Designing a minibinder against an L-PSP endoribonuclease

The target is an endoribonuclease of the L-PSP family from a mine drainage metagenome, possibly one domain of a larger protein.

Target sequence: MSVIKIIVPGIGRLPALCHAVVAGDFIFAPAHWEPGAVRCSWFPAASQTTQTLRNIELILQSCRASLADLVKLNVFMADIGDFATMNAAYLVVMGAEPPVRITVGKAALALGAVVEIDGVAYRPGAVART

The starting binder is a mostly helical protein of 77 residues: SEEAEQRERKEEFLEWLEEAGNTDHPITLDAGRILMREAGLSDEMIAAVRRAARANGAPSEESLITVAEAIEYVKQQ

Here is the predicted structure of the unmutated complex.
Amino acid sequence: MSVIKIIVPGIGRLPALCHAVVAGDFIFAPAHWEPGAVRCSWFPAASQTTQTLRNIELILQSCRASLADLVKLNVFMADIGDFATMNAAYLVVMGAEPPVRITVGKAALALGAVVEIDGVAYRPGAVART
Amino acid sequence: SEEAEQRERKEEFLEWLEEAGNTDHPITLDAGRILMREAGLSDEMIAAVRRAARANGAPSEESLITVAEAIEYVKQQ
């Protein structure tokens, strides 16, 4: 079983982190929102949710996978009072066949984020694109 | 004016939804309501969108419409 650490060109990254790890058939692809990347900052729970999920999607695509391959998401929120807004935005991106999910609030998130999402995908034959 | 502000908020909401959403994906009417409210759309506009959706076969708040249908209903307002 191989473990491959992936950096995706064109997606923001803290120097301490890679974008994904492929370990056998599993892809670990957490994502965070970057300051200045949010198109509609005036409703941040919704816009950070969709941007973070799109970042996960781009990372999975670099591994020849898609959002449909996600098996688990962990959603971390600064304020659980935004849960309904986050969940509505989540549906806009994720559609009818979502993975299992846990959502927690009251998190002090890096870089002033109101949402961060940790994702695990299952994709036999996942590889980094070259 | 308030009408001009509502037009601007509608356009920003549509731009976001068109960019962020997968057009074939279903959302509930309730999810749509929540997002429109968070975007600052008026209760009157939100109610009109929900009436249009119900008139087109989405009878309850748990009914599913596609993101593409949601975009079209908002554009009609």

The site on the target spans a loop from Arg39 to Phe43, a helix carrying Ala46 and Thr50, and a second helix from Ala84 to Val93 that runs out into another loop. All the structures and outcomes here are computed, not measured. Each round mutates the baseline, the best design so far, and is compared with it.

1. What do E19Q and E38L do together? They underperform badly in silico, leaving no reliable model of the complex. The binder's Glu19 forms a salt bridge with the target's Arg39, while Glu38 rests against the target's Phe43 and Thr85. Neutral glutamine cannot keep that charge pairing, but either mutation could be responsible.

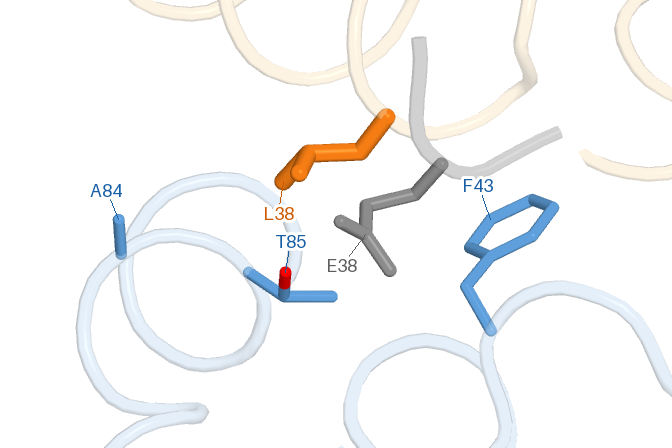
E38L beside the target's Phe43, Ala84 and Thr85, with the old side chain in gray, the new one in orange and target residues in blue. The close-ups each come from a single predicted structure, whose polar contacts are dashed; the discussion ignores those that don't recur across predictions.

2. How about E19M and E38P at the same positions? This pair is predicted to weaken binding sharply, again without a dependable pose. Methionine also gives up the charge that pairs with the target's Arg39, and proline may distort the binder's second helix.

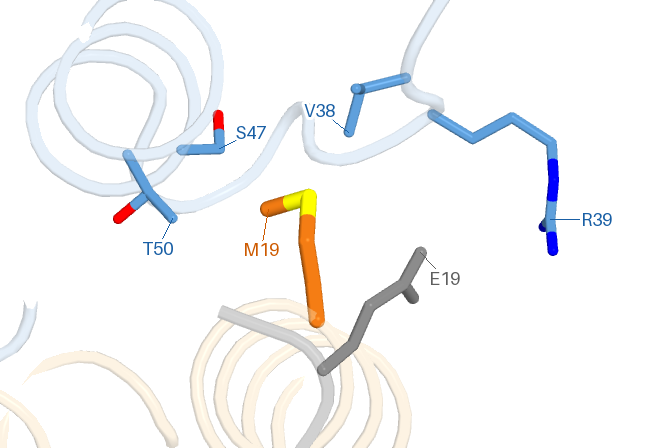
E19M with the target's Val38, Arg39, Ser47 and Thr50.

3. What happens with L35E? It underperforms by a wide margin in silico, and the binder's placement becomes uncertain. The binder's Leu35 sits against the target's Ala88 and Ala89. Their methyl groups offer a carboxylate no partner, so the likely cost is burying a charge in a nonpolar patch.

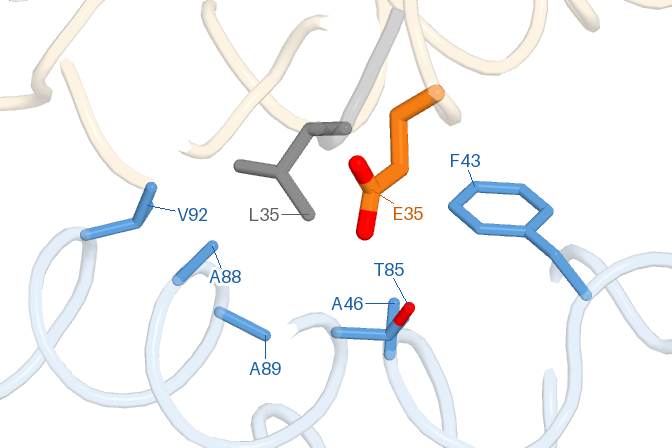
L35E, laid onto the earlier design's pose, with the target's Phe43, Thr85, Ala88, Ala89 and Val92.

4. What does N22P do? It is predicted to strengthen binding and becomes the baseline. The binder's Asn22 hydrogen-bonds to the target's Arg54 and the backbone of Val92 and Val93, whereas proline only grazes those valines. The binder's Ala20 loses its backbone hydrogen bond to Arg54, but His25 gains a bond to the Val92 backbone. Proline may stiffen the loop in a useful shape, offsetting the lost bonds.

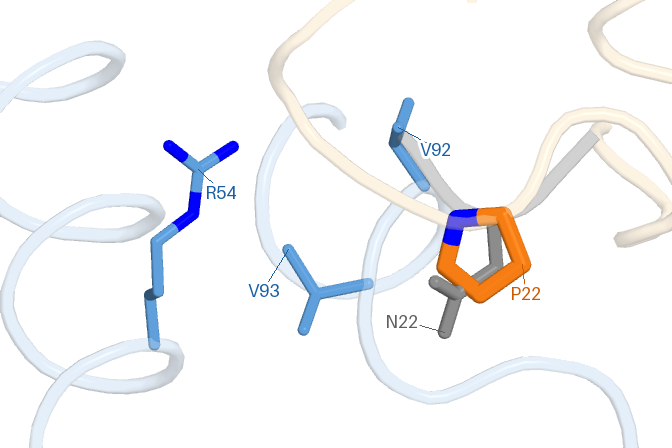
N22P near the target's Arg54, Val92 and Val93.

5. How do E15M and I27L fare? They underperform heavily in silico. The binder's Glu15 has no consistent contact in this baseline, and methionine just brushes the target's Arg39. Binder Ile27 lies against the target's Leu91 and Val92, but leucine hardly reaches Val92, which also loses touch with the binder's Leu17 and Val67. Although binder Trp16 picks up contacts, the loosening around Val92 plausibly matters more.

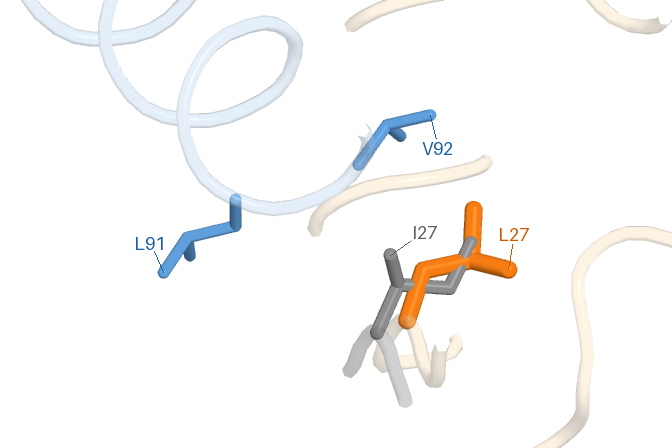
I27L beside the target's Leu91 and Val92.

6. What comes of E5A with H25T? Binding is predicted to weaken greatly, and no trustworthy pose emerges. The binder's Glu5 makes no lasting target contact, while His25 hydrogen-bonds to the backbone of the target's Val92, Val93 and Gly95. Short, branched threonine may be unable to reach those groups, though its effect is not isolated.

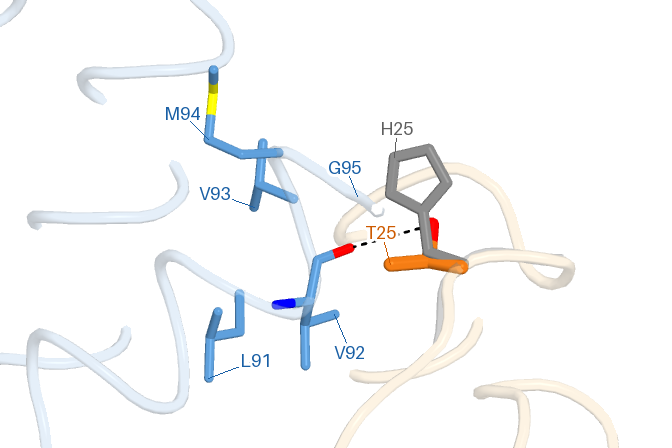
H25T with the target's Leu91 through Gly95.

7. And R9M with I27L? The combination falls far below the baseline in silico, with no well-defined complex. The binder's Arg9 has no regular partner here, while Ile27 meets the target's Leu91 and Val92. Both variants containing Leu27 fare poorly, suggesting that isoleucine's shape matters, although each carries another mutation.

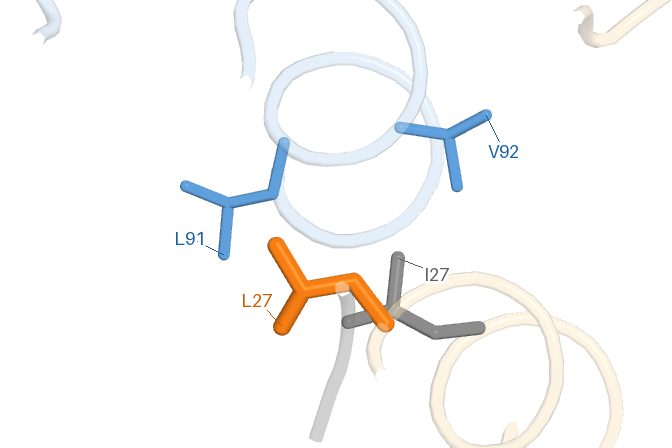
I27L and the target's Leu91 and Val92.

8. What is the effect of H25N and E38G? They outperform in silico, and both join the baseline. Like the histidine, binder Asn25 hydrogen-bonds to the backbone of the target's Val92 and Val93, though it drops the bond to Gly95. Gly38 gives up the target's Thr85 and scarcely meets Phe43, which the binder's Leu35 now reaches, while binder Trp16 gains the target's Ala89. Removing the glutamate may let the helices settle closer, but the credit cannot be divided.

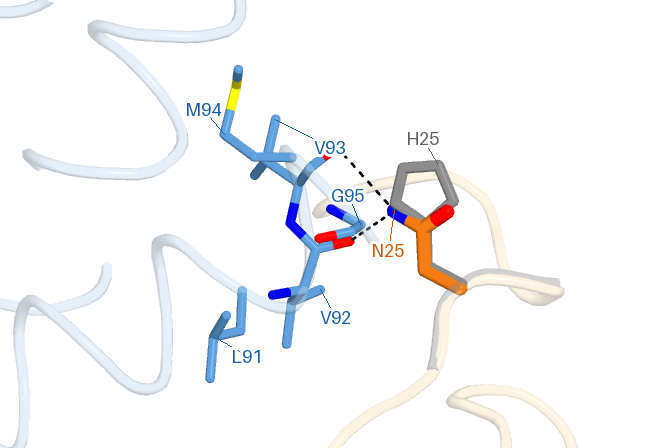
H25N alongside the target's Leu91 through Gly95.

9. Where do R9M and G38A lead? Predicted binding is essentially unchanged, so neither is kept. At binder position 9, methionine skims the target's Trp42 just as arginine does. Ala38 restores contact with the target's Thr85, while binder Leu35 loses Phe43, perhaps an even trade.

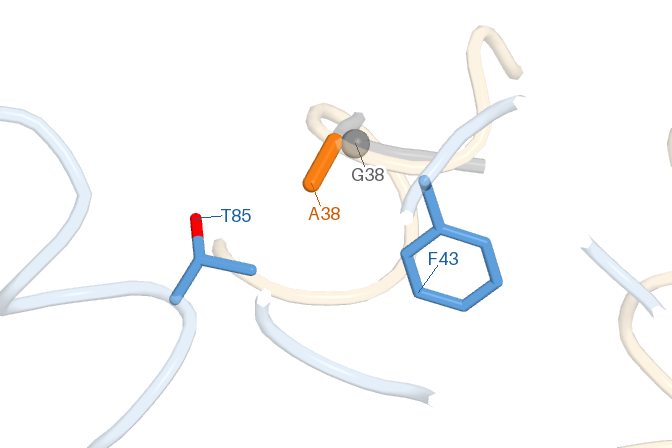
G38A beside the target's Phe43 and Thr85.

10. What about A20F and A39W? These are predicted to weaken binding. Binder Phe20 keeps alanine's contact with the target's Thr50 and adds Arg54, while Trp39 keeps the target's Phe43 but loses Trp42. The binder's Trp16 comes away from Cys40 and Phe43, and its Glu19 loses the salt bridge to Arg39. The larger rings may be wedging the first helix off the target.

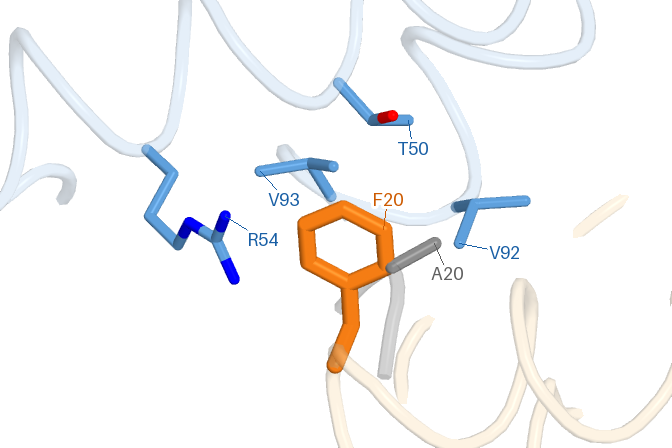
A20F with the target's Thr50, Arg54, Val92 and Val93.

11. How does G38A do when paired with A70L? The pair outperforms in silico and is carried forward. Binder Ala38 again meets the target's Thr85, and alanine generally suits a helix better than glycine. Binder position 70 has no persistent target contact with either side chain. Leucine might firm up the binder's own fold, but the contacts do not explain the difference from round 9.

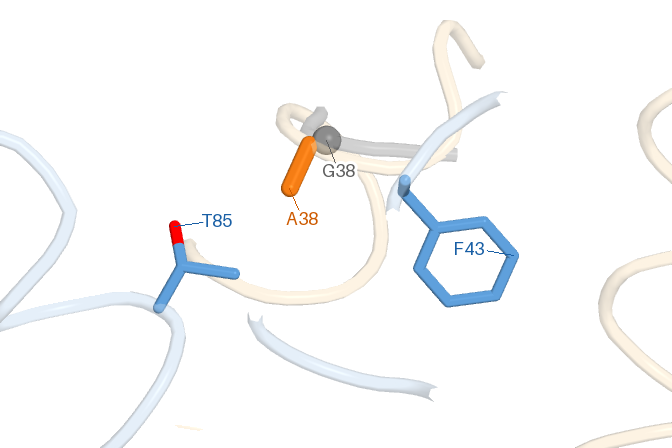
G38A with the target's Phe43 and Thr85.

12. What follows from I34L and V67A? Together they underperform in silico. The binder's Ile34 covers the target's Ala84, Thr85 and Ala88, whereas leucine makes only glancing contact with Ala84. Shortening binder Val67 removes its contact with the target's Val92. Both losses thin the nonpolar interface, and either could account for the result.

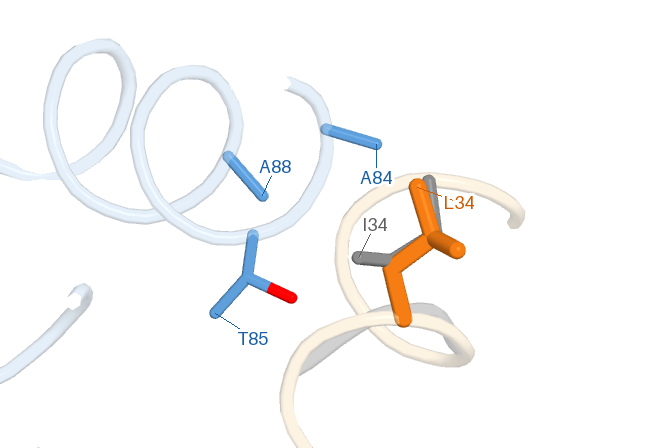
I34L near the target's Ala84, Thr85 and Ala88.

13. How do G21R and I34V compare with the baseline? Binding is predicted to weaken. Binder Val34 keeps the same target partners as isoleucine. At binder position 21, a glycine lightly touching the target's Val92 and Val93 becomes an arginine close to the target's Arg54. Repulsion between these positive charges is a plausible cause, though the smaller valine may contribute.

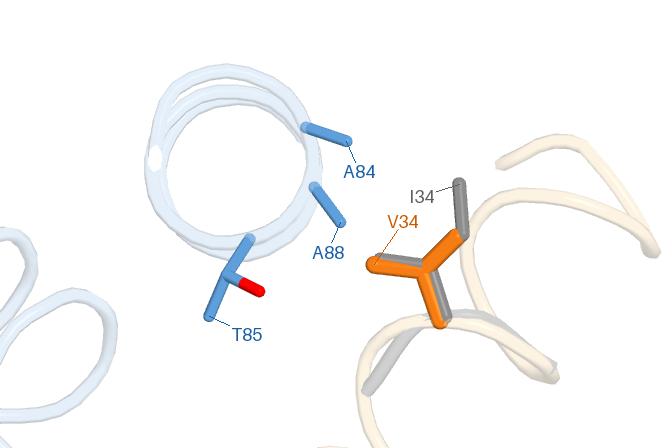
I34V near the target's Ala84, Thr85 and Ala88.

14. What do A20D and N25D bring? They underperform severely in silico, and the model cannot place the binder with confidence. The binder's Ala20 fits against the target's Thr50, a snug spot for a charge. Aspartate at 25 also lacks the side-chain amide with which asparagine can donate hydrogen bonds to the backbone carbonyls of the target's Val92 and Val93. Either could be costly.

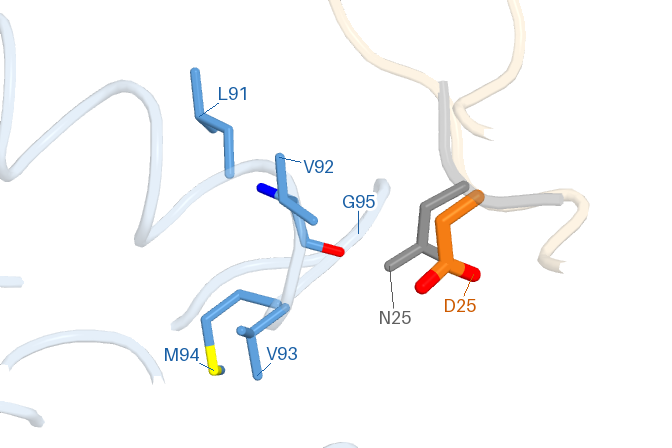
N25D with the target's Leu91 through Gly95.

15. What does G40T do? It performs about level with the baseline in silico and is not retained. Neither glycine nor threonine at this binder loop position makes sustained target contact, which fits the neutral result.

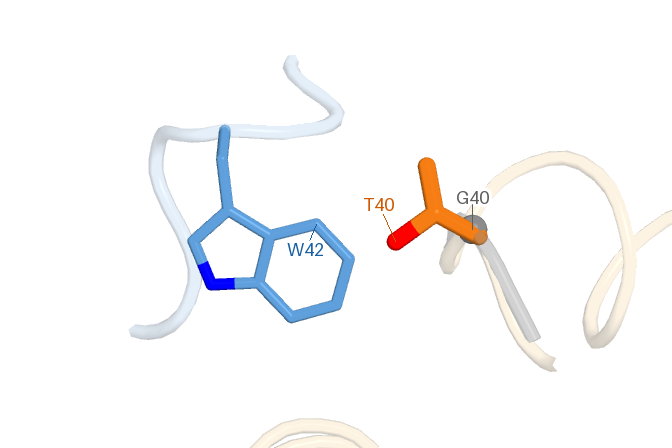
G40T and the target's Trp42.

16. How do E12Y and P22W turn out? The prediction is for weaker binding. Binder Tyr12 trades glutamate's hydrogen bond to the target's Trp42 for contact with Arg39, while still lying against Trp42. Binder Trp22 presses on the target's Arg54, Val92 and Val93. Meanwhile the binder's Trp16, Ala20 and Ala39 lose the target's Cys40, Thr50 and Trp42, respectively, so the added bulk may displace existing contacts.

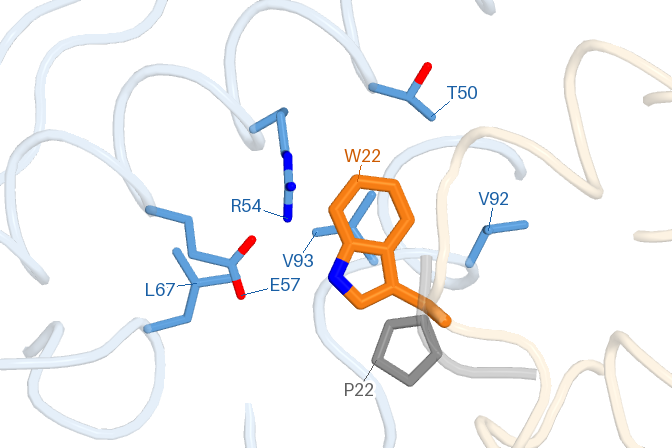
P22W with the target's Thr50, Arg54, Glu57, Val92 and Val93.

17. What results from E12F and A31Q? They are predicted to strengthen binding, and both are kept. Binder Phe12 loses the hydrogen bond to the target's Trp42 but spreads across Arg39, Cys40, Trp42 and Phe43, while Gln31 retains alanine's contact with the target's Ala88. The binder's Trp16, Ile34 and Ala39 give up some contact. An aromatic ring plausibly suits this aromatic-rich loop, though tyrosine in round 16 brought no overall gain and neither was tried alone.

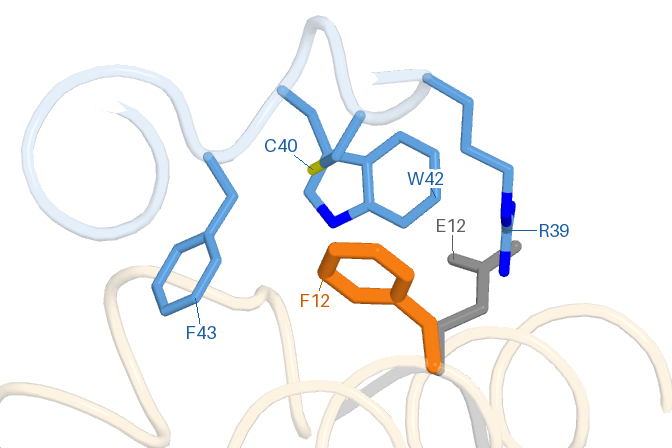
E12F with the target's Arg39, Cys40, Trp42 and Phe43.

The best design carries E12F, N22P, H25N, A31Q, E38A and A70L. It far outperforms the start in silico, and its interface is predicted with confidence.

Final sequence: SEEAEQRERKEFFLEWLEEAGPTDNPITLDQGRILMRAAGLSDEMIAAVRRAARANGAPSEESLITVAELIEYVKQQ

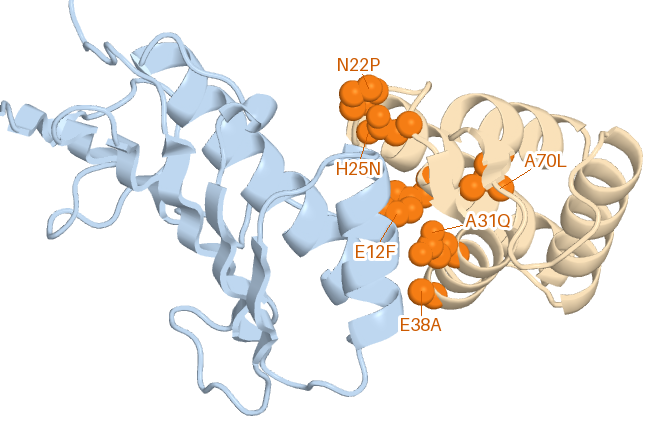
The final complex, with the target in pale blue, the binder in pale orange and side chains that differ from the start as orange spheres.

So what does this target want? The predictions favor a largely nonpolar binder face. Binder Phe12 and Phe13 meet the target's aromatic loop, Trp16 lies across Phe43 and both helices while hydrogen-bonding to Thr50, and Glu15 pairs with Arg39. Along the target's Ala84 to Val92, the modelled interface relies on aliphatic side chains: the binder's Leu17, Ile27, Ile34, Leu35 and Val67. The predictions also favor small residues at binder positions 20, 38 and 39, proline at 22, and a hydrogen-bond donor such as asparagine at 25.

The clearest thing to avoid is a negative charge at binder position 35. Less certainly, since these mutations came in pairs, the predictions argue against leucine at 27 or 34, a positive charge near the target's Arg54, aspartate at 20 or 25, removing the charge at 19, and large rings at 20, 22 or 39.